Side-chain substitutions in a minibinder against a bacterial CULT domain

The target was a bacterial CULT domain-containing protein, or possibly a single domain of it. Its binding site had two parts: a pair of strands joined by a short turn, and a loop rich in aromatic and acidic residues.

Target sequence: MEVICKQSPHRVSGEESKILSQKEEIIVCAYCNHYITDPLKQIIVNGSFSHVFANPHGYVFEIGCFSHAGGCRPSSMSSDEFSWFTGFSWQICSCNYCSNHLGWMFSSKLKIFYGLILERLIFP

Starting minibinder, 92 residues: NEKYKKMVEIIIKYLKVQPKDNPKFAKQMEKLLRKALKDPGLRGKLFKAIKGFYVLFNRFKKKYPNSQDPDVKELLKEFKEYEEDFKEIAEQ

This is the structural model for those sequences.
């Protein structure tokens, strides 16, 4: 939210509206179907939600950027080598349930975001 | 050989024209690729990079087919000249 709003101002929709918004669909791991994140966590980084990058080994990844990804965890040491985003170091992120590689957590002094490999996620 | 040197220069030009979110990445890749040109033991790494950038070139070409940026135009012209060489390596 920012999110709102706790109670804020204007015609806050009633409790029923809050319950309905909490039933929004989720984004799950393509390998095991467990929760990873949700569409409300999608963010724009450097002008785009999605980015296509190659790593030094020639693997090409199309990633989507998310502010939060509670269903995955960092699973490597932090590194700034070959980082795709200026000012960010990265850690490999893996699914909490099946441990498959889903992407990276990018960290800077000011913020953290997740770059998740889109083909390894199932969107609603 | 001279063909691989040209292909690496095209990759480096791509990295400089397509603004990556981190210019340090472009420098790191340039250093790696130039080392791989000189060291036969790194030939496999060189070919993997060529394969990956062939994918990126094809996506870039589709995204900007009519760019008026002179650097993009030059890059796409050079890629077209060497496209079959990239493809041959990428399909190995």
């Amino acid at each position: 939210m920012e999110v709102i709003c706790k109670q804020s101002p204007h015609r806050v929709s009633g409790e029923e509206s809050k319950i309905l918004s909490q039933k929004e669909e989720i984004i799950v791991c393509a390998y095991c179907n467990h929760y990873i994140t949700d569409p409300l966590k999608q963010i724009i980084v450097n002008g785009s939600f999605s980015h296509v990058f190659a790593n030094p080994h020639g693997y090409v990844f199309e990633i989507g950027c998310f502010s939060h990804a509670g269903g995955c965890r960092p699973s490597s040491m932090s590194s700034d080598e070959f980082s795709w985003f200026t000012g960010f170091s990265w850690q490999i992120c893996s699914c909490n349930y099946c441990s498959n590689h889903l992407g990276w957590m990018f960290s800077s002094k000011l913020k953290i975001f997740y770059g998740l490999i889109l083909e390894r996620l199932i969107f609603p | 050989n001279e063909k691989y040197k040209k292909m690496v220069e095209i990759i480096i030009k791509y990295l400089k024209v397509q603004p990556k979110d981190n210019p340090k990445f472009a420098k790191q890749m340039e250093k790696l690729l130039r080392k791989a040109l000189k060291d036969p033991g790194l030939r496999g790494k060189l070919f993997k990079a060529i394969k990956g950038f062939y994918v990126l070139f094809n996506r870039f070409k589709k995204k900007y087919p009519n760019s008026q940026d002179p650097d993009v135009k030059e890059l796409l012209k050079e890629f077209k000249e060497y496209e079959e060489d990239f493809k041959e390596i990428a399909e190995q």

On the target, the strands and their turn ran from V52 to E62, and the loop from D80 to T86. The binder met the strands mainly with helix 3, and the loop with helix 2 and the segment before it. Each mutant was compared with the parent sequence, meaning the best design up to that point. All structures and effects on binding came from computation, and none from measurement.

1. The first mutant carried K48R+V55I in helix 3, where the binder's K48 grazed target H57 and G58 and its V55 rested on target V60. The pair was predicted to enhance affinity and was carried forward. R48 and I55 kept the same partners, while binder F53 gained a contact with target A54. This mutant alone could not show which substitution was responsible.

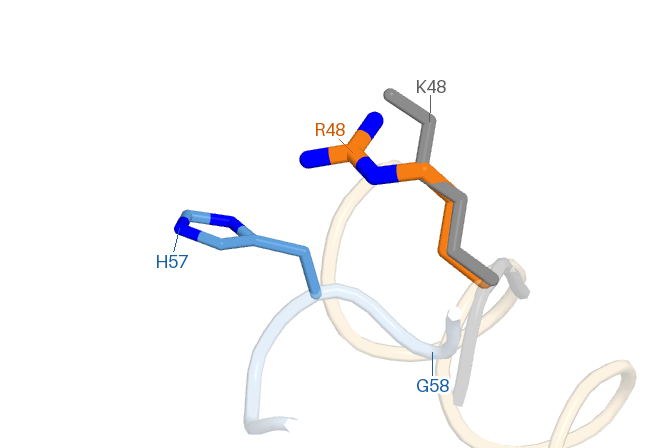
K48R beside target H57 and G58, with the old side chain in gray, the new one in orange and target residues in blue. Each close-up shows one of several predicted models, with close polar atoms joined by dashes; the discussion ignores those that don't recur across predictions.

2. K45N replaced a helix 3 lysine that only brushed target H57. This substitution in the binder greatly weakened predicted binding, and K45 was retained. No reliable complex could be modelled. So faint a contact did not explain the loss, although the length or charge of lysine may have mattered.

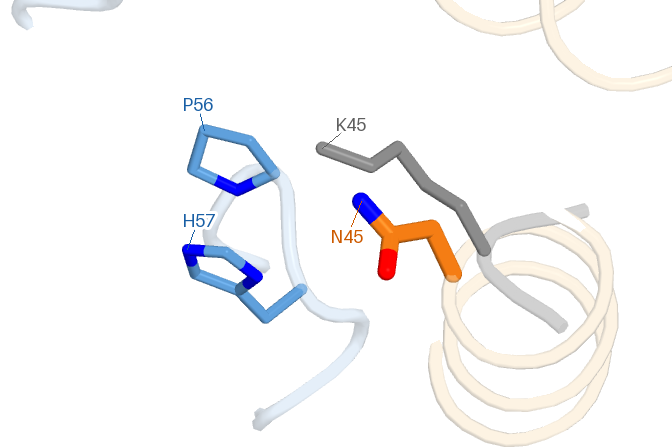
K45N near target P56 and H57.

3. L32P altered a helix 2 leucine that lay against target P56. Due to L32P, the modelled interaction was severely undermined, and the mutant was set aside. The binder could no longer be placed with confidence. Proline lacks the backbone amide hydrogen that a helix uses, so it probably distorted helix 2 as well as removing the leucine contact.

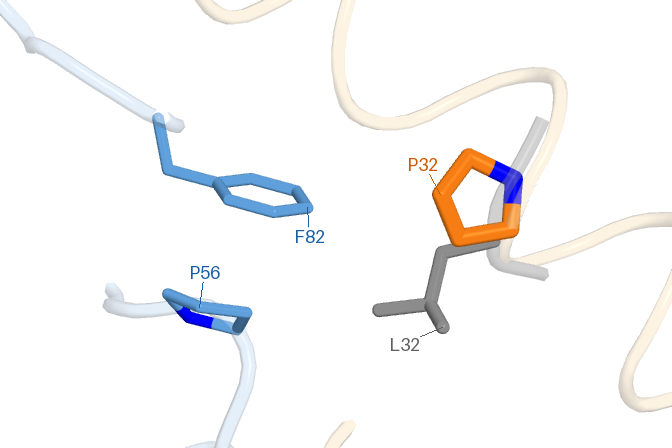
L32P laid onto the parent's pose, with target P56 and F82.

4. R48K restored lysine where the binder's arginine skimmed target H57 and G58. Upon R48K, the complex was predicted to form less readily, so R48 stayed. Lysine made the same light contacts, which left the difference unexplained. Because I55 was still present, however, the comparison isolated a benefit of arginine at position 48.

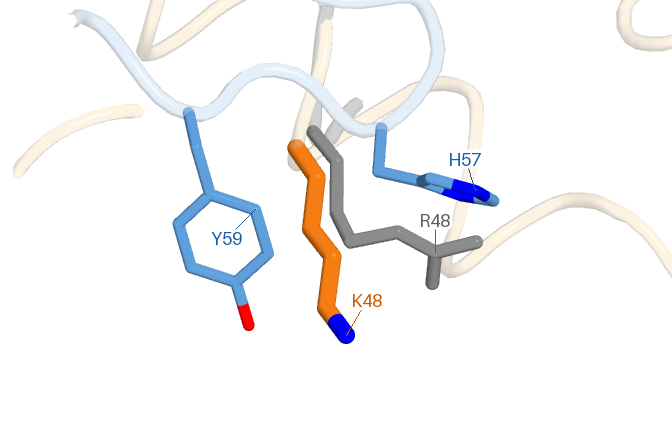
R48K near target H57 and Y59.

5. L56D changed the helix 3 leucine that sat on target V52, F53, A54 and V60. The computed outcome was a strongly destabilized complex, and the parent sequence stood. No dependable binding geometry emerged. Burying a carboxylate against this nonpolar strand surface would probably have stripped it of water without supplying a polar partner.

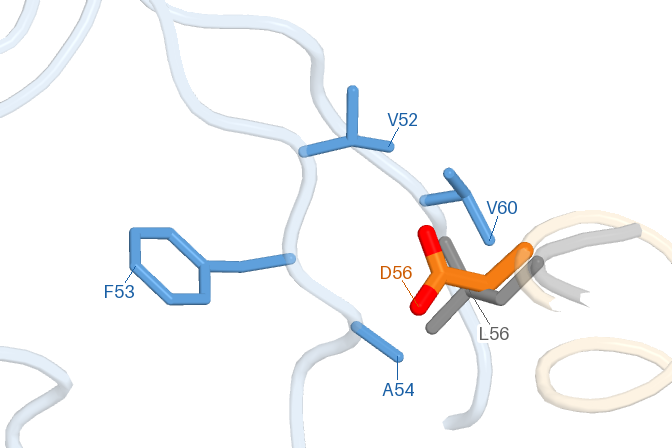
L56D laid onto the parent's pose, with target V52, F53, A54 and V60.

6. N22H replaced a binder loop residue that hydrogen-bonded to target T86 and the backbone of S83 and W84, and also lay against F85 and T86. The mutant was predicted to lower affinity sharply and was dropped. Its position on the target was uncertain. The histidine ring may have been unable to reproduce the close polar fit of the small amide.

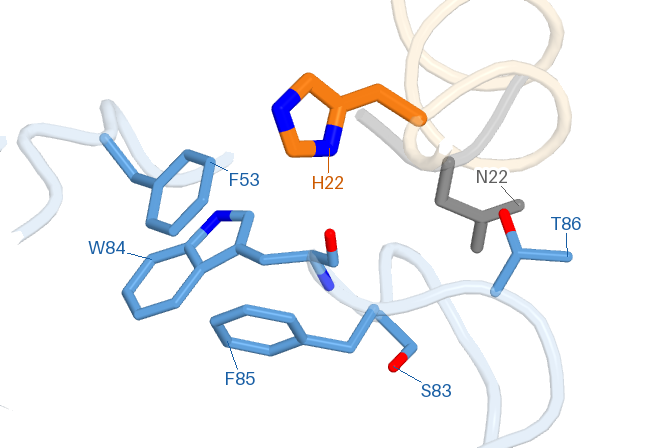
N22H among target F53, S83, W84, F85 and T86.

7. F25K exchanged the helix 2 ring that nestled against target F82, S83 and W84 for lysine. This change in the binder was computed to weaken binding greatly, and F25 remained. The mutant yielded no trustworthy complex. A flexible, charged chain was probably a poor replacement for a flat ring between aromatic neighbours.

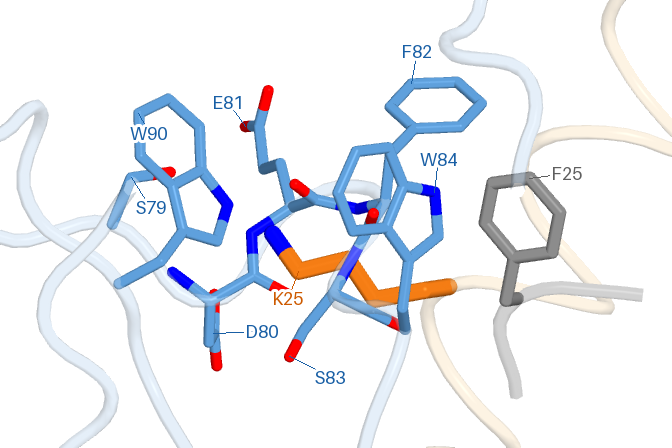
F25K laid onto the parent's pose, with target S79 through W84 and W90.

8. L32F put an aromatic ring where the binder's leucine met target P56. Due to L32F, the predicted interaction was undermined, so leucine was kept. F32 leaned on target F82 instead of P56, and binder F53 lost contact with target A54. The rigid, bulkier ring may have shifted the way the binder sat.

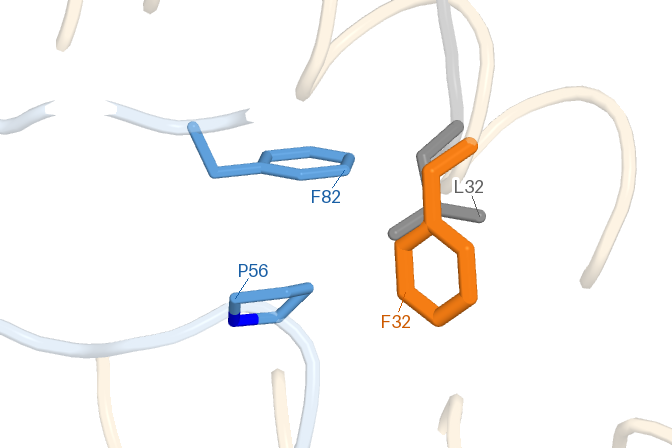
L32F beside target P56 and F82.

9. F53Y added a hydroxyl to the binder's helix 3 phenylalanine, which touched target A54. Upon F53Y, the complex was expected to form more readily, and this mutant became the parent sequence. Y53 still touched A54. Elsewhere, binder P19 met target F53, binder D21 made a backbone hydrogen bond to target T86, and binder Q28 met target E81, while binder K20 left target N46. The benefit may therefore have come from a small adjustment across the interface.

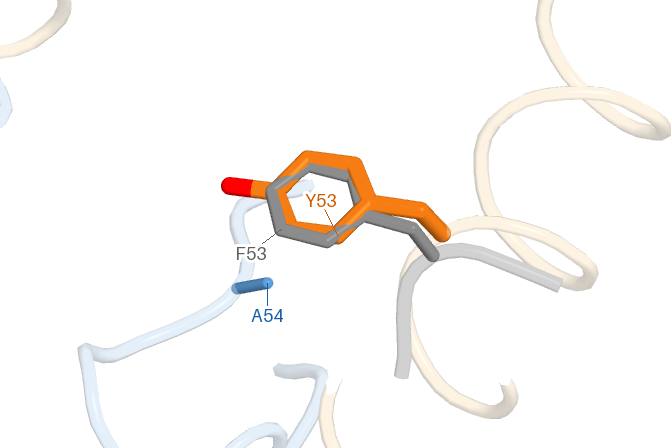
Binder F53Y beside target A54.

10. N22S shortened the binder asparagine that hydrogen-bonded to target T86 and the backbone of S83 and W84. The predicted outcome was a less stable complex, and N22 was retained. Serine touched W84 but made none of those bonds. Binder F25 gained contact with target S83, but the new contacts of binder P19 and D21 disappeared. Together with N22H, this suggested that the site needed both the reach and the shape of asparagine.

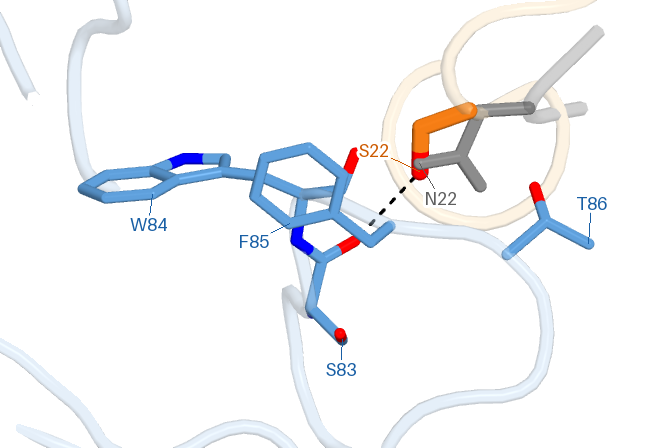
N22S beside target S83, W84, F85 and T86.

11. R48A truncated the binder arginine that lightly touched target H57, G58 and Y59. The mutant was predicted to be strongly affinity-lowering and was discarded. Alanine still grazed H57 and G58 but not Y59, and binder P19 parted from target F53. These small changes hardly explained the loss, although the order of arginine, then lysine, then alanine suggested that a long, positive side chain helped.

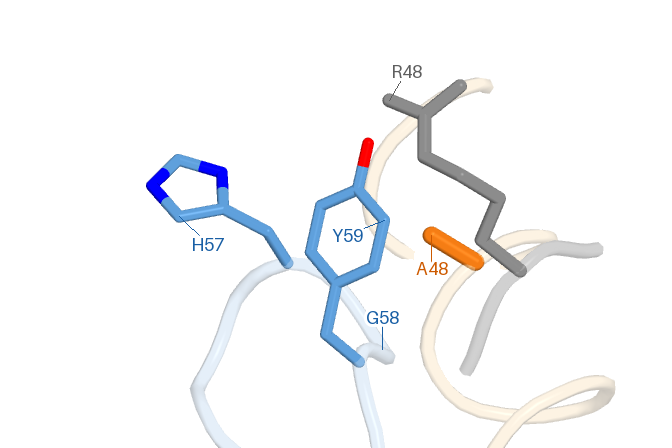
R48A near target H57, G58 and Y59.

12. Y53N replaced the binder tyrosine resting on target A54 with a small amide. The substitution greatly weakened modelled binding, and Y53 stayed. No convincing bound arrangement was found. Since phenylalanine and tyrosine had both supported a complex, the ring probably supplied packing that a polar group alone could not.

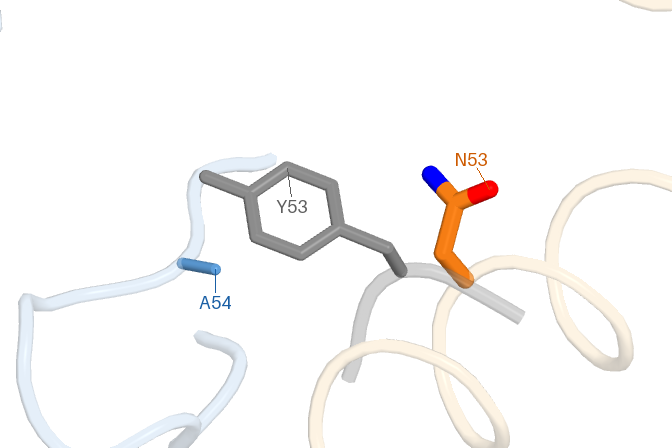
Y53N laid onto the parent's pose, with target A54.

13. K45Q returned to the binder lysine at the fringe of target H57. Due to K45Q, the computed interaction was undermined, and the parent sequence was kept. Glutamine formed a hydrogen bond to the backbone of target P56, but binder P19 lost its contact with target F53. Both neutral amides had now fared worse than lysine, the shorter one much worse, which was consistent with a role for charge and reach.

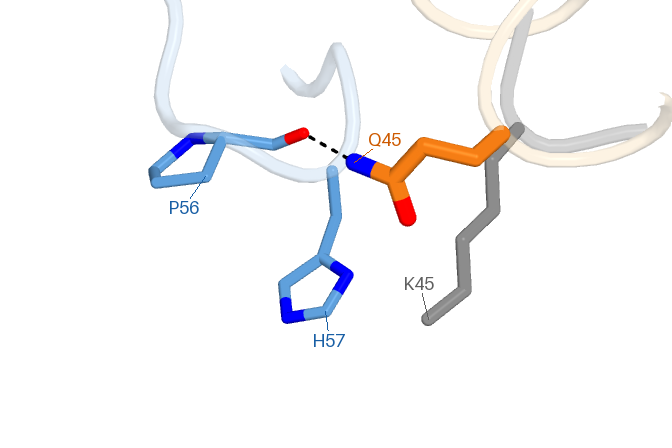
K45Q near target P56 and H57.

14. F25V placed valine where the binder's ring lay against target F82 and W84. Upon F25V, the complex was predicted to form far less readily, so F25 was again retained. The binder had no well-defined placement. Nonpolar character alone was apparently insufficient: valine, like lysine, lacks a broad aromatic face, and its branching also suits helices poorly.

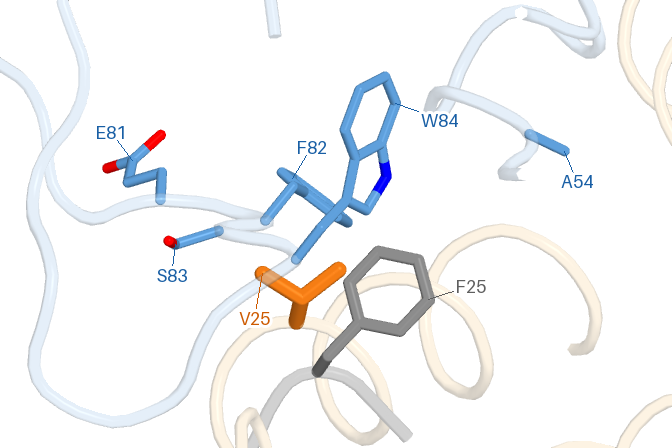
F25V laid onto the parent's pose, with target A54 and E81 through W84.

15. P19F changed a binder loop proline that contacted target F53. The modelled outcome was a more stable complex, and F19 entered the parent sequence. It kept the same partner, although binder N22 lost its hydrogen bond to target T86. A broader contact between two aromatic rings may have outweighed that loss.

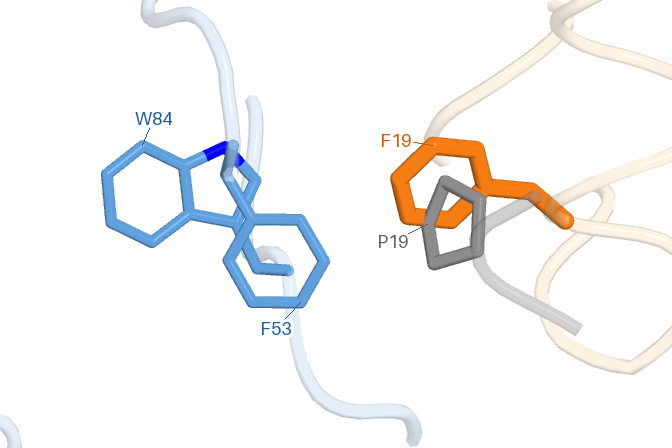
P19F near target F53 and W84.

16. A49L enlarged a helix 3 alanine that scarcely reached target H57 and G58. The mutant was predicted to be affinity-enhancing and was carried forward. L49 settled against target G58, as did binder R48, while binder Q28 lost contact with target E81. Glycine leaves its backbone exposed, and leucine probably filled space above it that alanine could not.

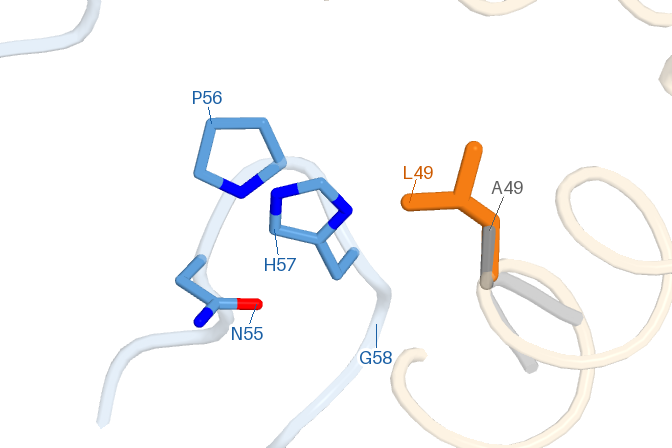
A49L beside target N55, P56, H57 and G58.

17. L56W introduced tryptophan where the binder's leucine covered target V52, F53, A54 and V60. This substitution was expected to weaken binding greatly and was not kept. W56 retained only V52. Binder K45 gained contact with target H57, but binder L32, I55 and R59 lost their packing against target F82, V60 and V52, respectively. The large ring probably wedged the surfaces apart, so size appeared to matter here as well as the nonpolar character implied by L56D.

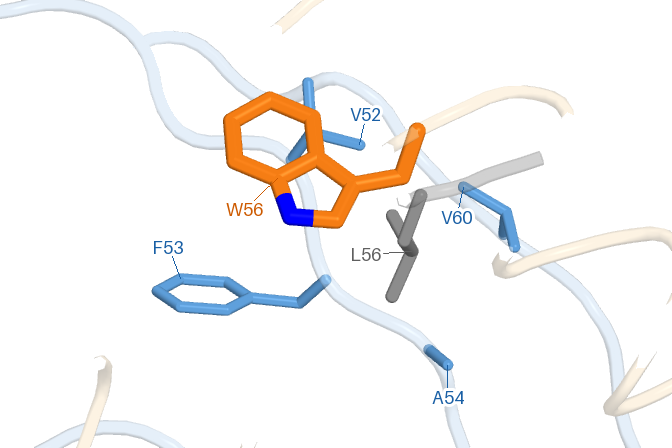
L56W beside target V52, F53, A54 and V60.

18. F25Y+M29Y altered two helix 2 residues, of which F25 touched target F82, S83 and W84, and M29 touched target P56 and F82. Due to the pair, the predicted interaction was severely undermined, and neither was adopted. Both tyrosines kept those partners and hydrogen-bonded to the backbone of target A54. Y25 also bonded to target W84, and Y29 to the backbone of target N55. Binder Q28 regained target E81, whereas binder N22 lost its bond to the W84 backbone. The new bonds may not have repaid the cost of crowding and burying two hydroxyls, but neither substitution could be blamed individually.

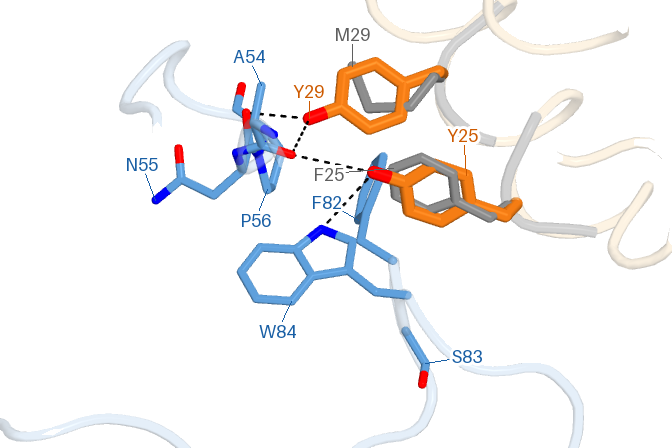
F25Y+M29Y among target A54, N55, P56, F82, S83 and W84.

19. I55V restored valine where the binder's isoleucine lay on target V60. Upon I55V, the complex was predicted to form about as readily, and the parent sequence kept I55. Valine still reached V60, although binder R48 no longer pressed against target G58. Either branched residue seemed adequate, which supported K48R as the useful part of the first mutant.

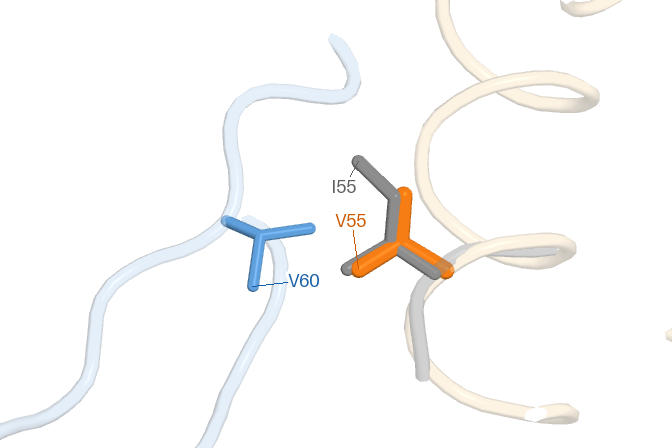
I55V beside target V60.

The best design overall carried P19F+K48R+A49L+F53Y+V55I. It was predicted to bind far better than the starting design, and its interface was modelled with confidence.

Final sequence: NEKYKKMVEIIIKYLKVQFKDNPKFAKQMEKLLRKALKDPGLRGKLFRLIKGYYILFNRFKKKYPNSQDPDVKELLKEFKEYEEDFKEIAEQ

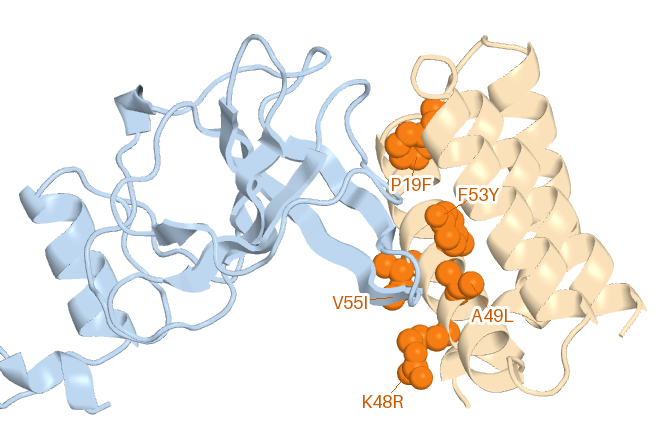
The final complex, with the target in pale blue, the binder in pale orange and side chains that differ from the start as orange spheres.

At the target's aromatic loop, the predictions favored a binder with asparagine at position 22, bonding to the backbone of S83 and W84, and phenylalanine at 25, lying against F82 and W84. Leucine at 32 bridged target P56 and F82. Binder M29 shared those partners, and binder K24 and R59 formed salt bridges with target D80 and E62, but none of these three was tested alone.

Along the strands and turn, the predictions favored nonpolar side chains of fitting size: leucine at 56 on the patch around target A54, leucine at 49 over G58, and isoleucine or valine at 55 on V60. They also favored phenylalanine at 19 against target F53, an aromatic residue at 53 (preferably tyrosine), and lysine at 45 and arginine at 48 near target H57. The changes to avoid were charged residues at 25 or 56, loss of the ring at 25 or 53, proline in helix 2, bulky rings at 32 or 56, neutral residues at 45 or 48, replacement of N22, and paired tyrosines at 25 and 29. In these models, added hydrogen bonds were no guarantee of a better binder.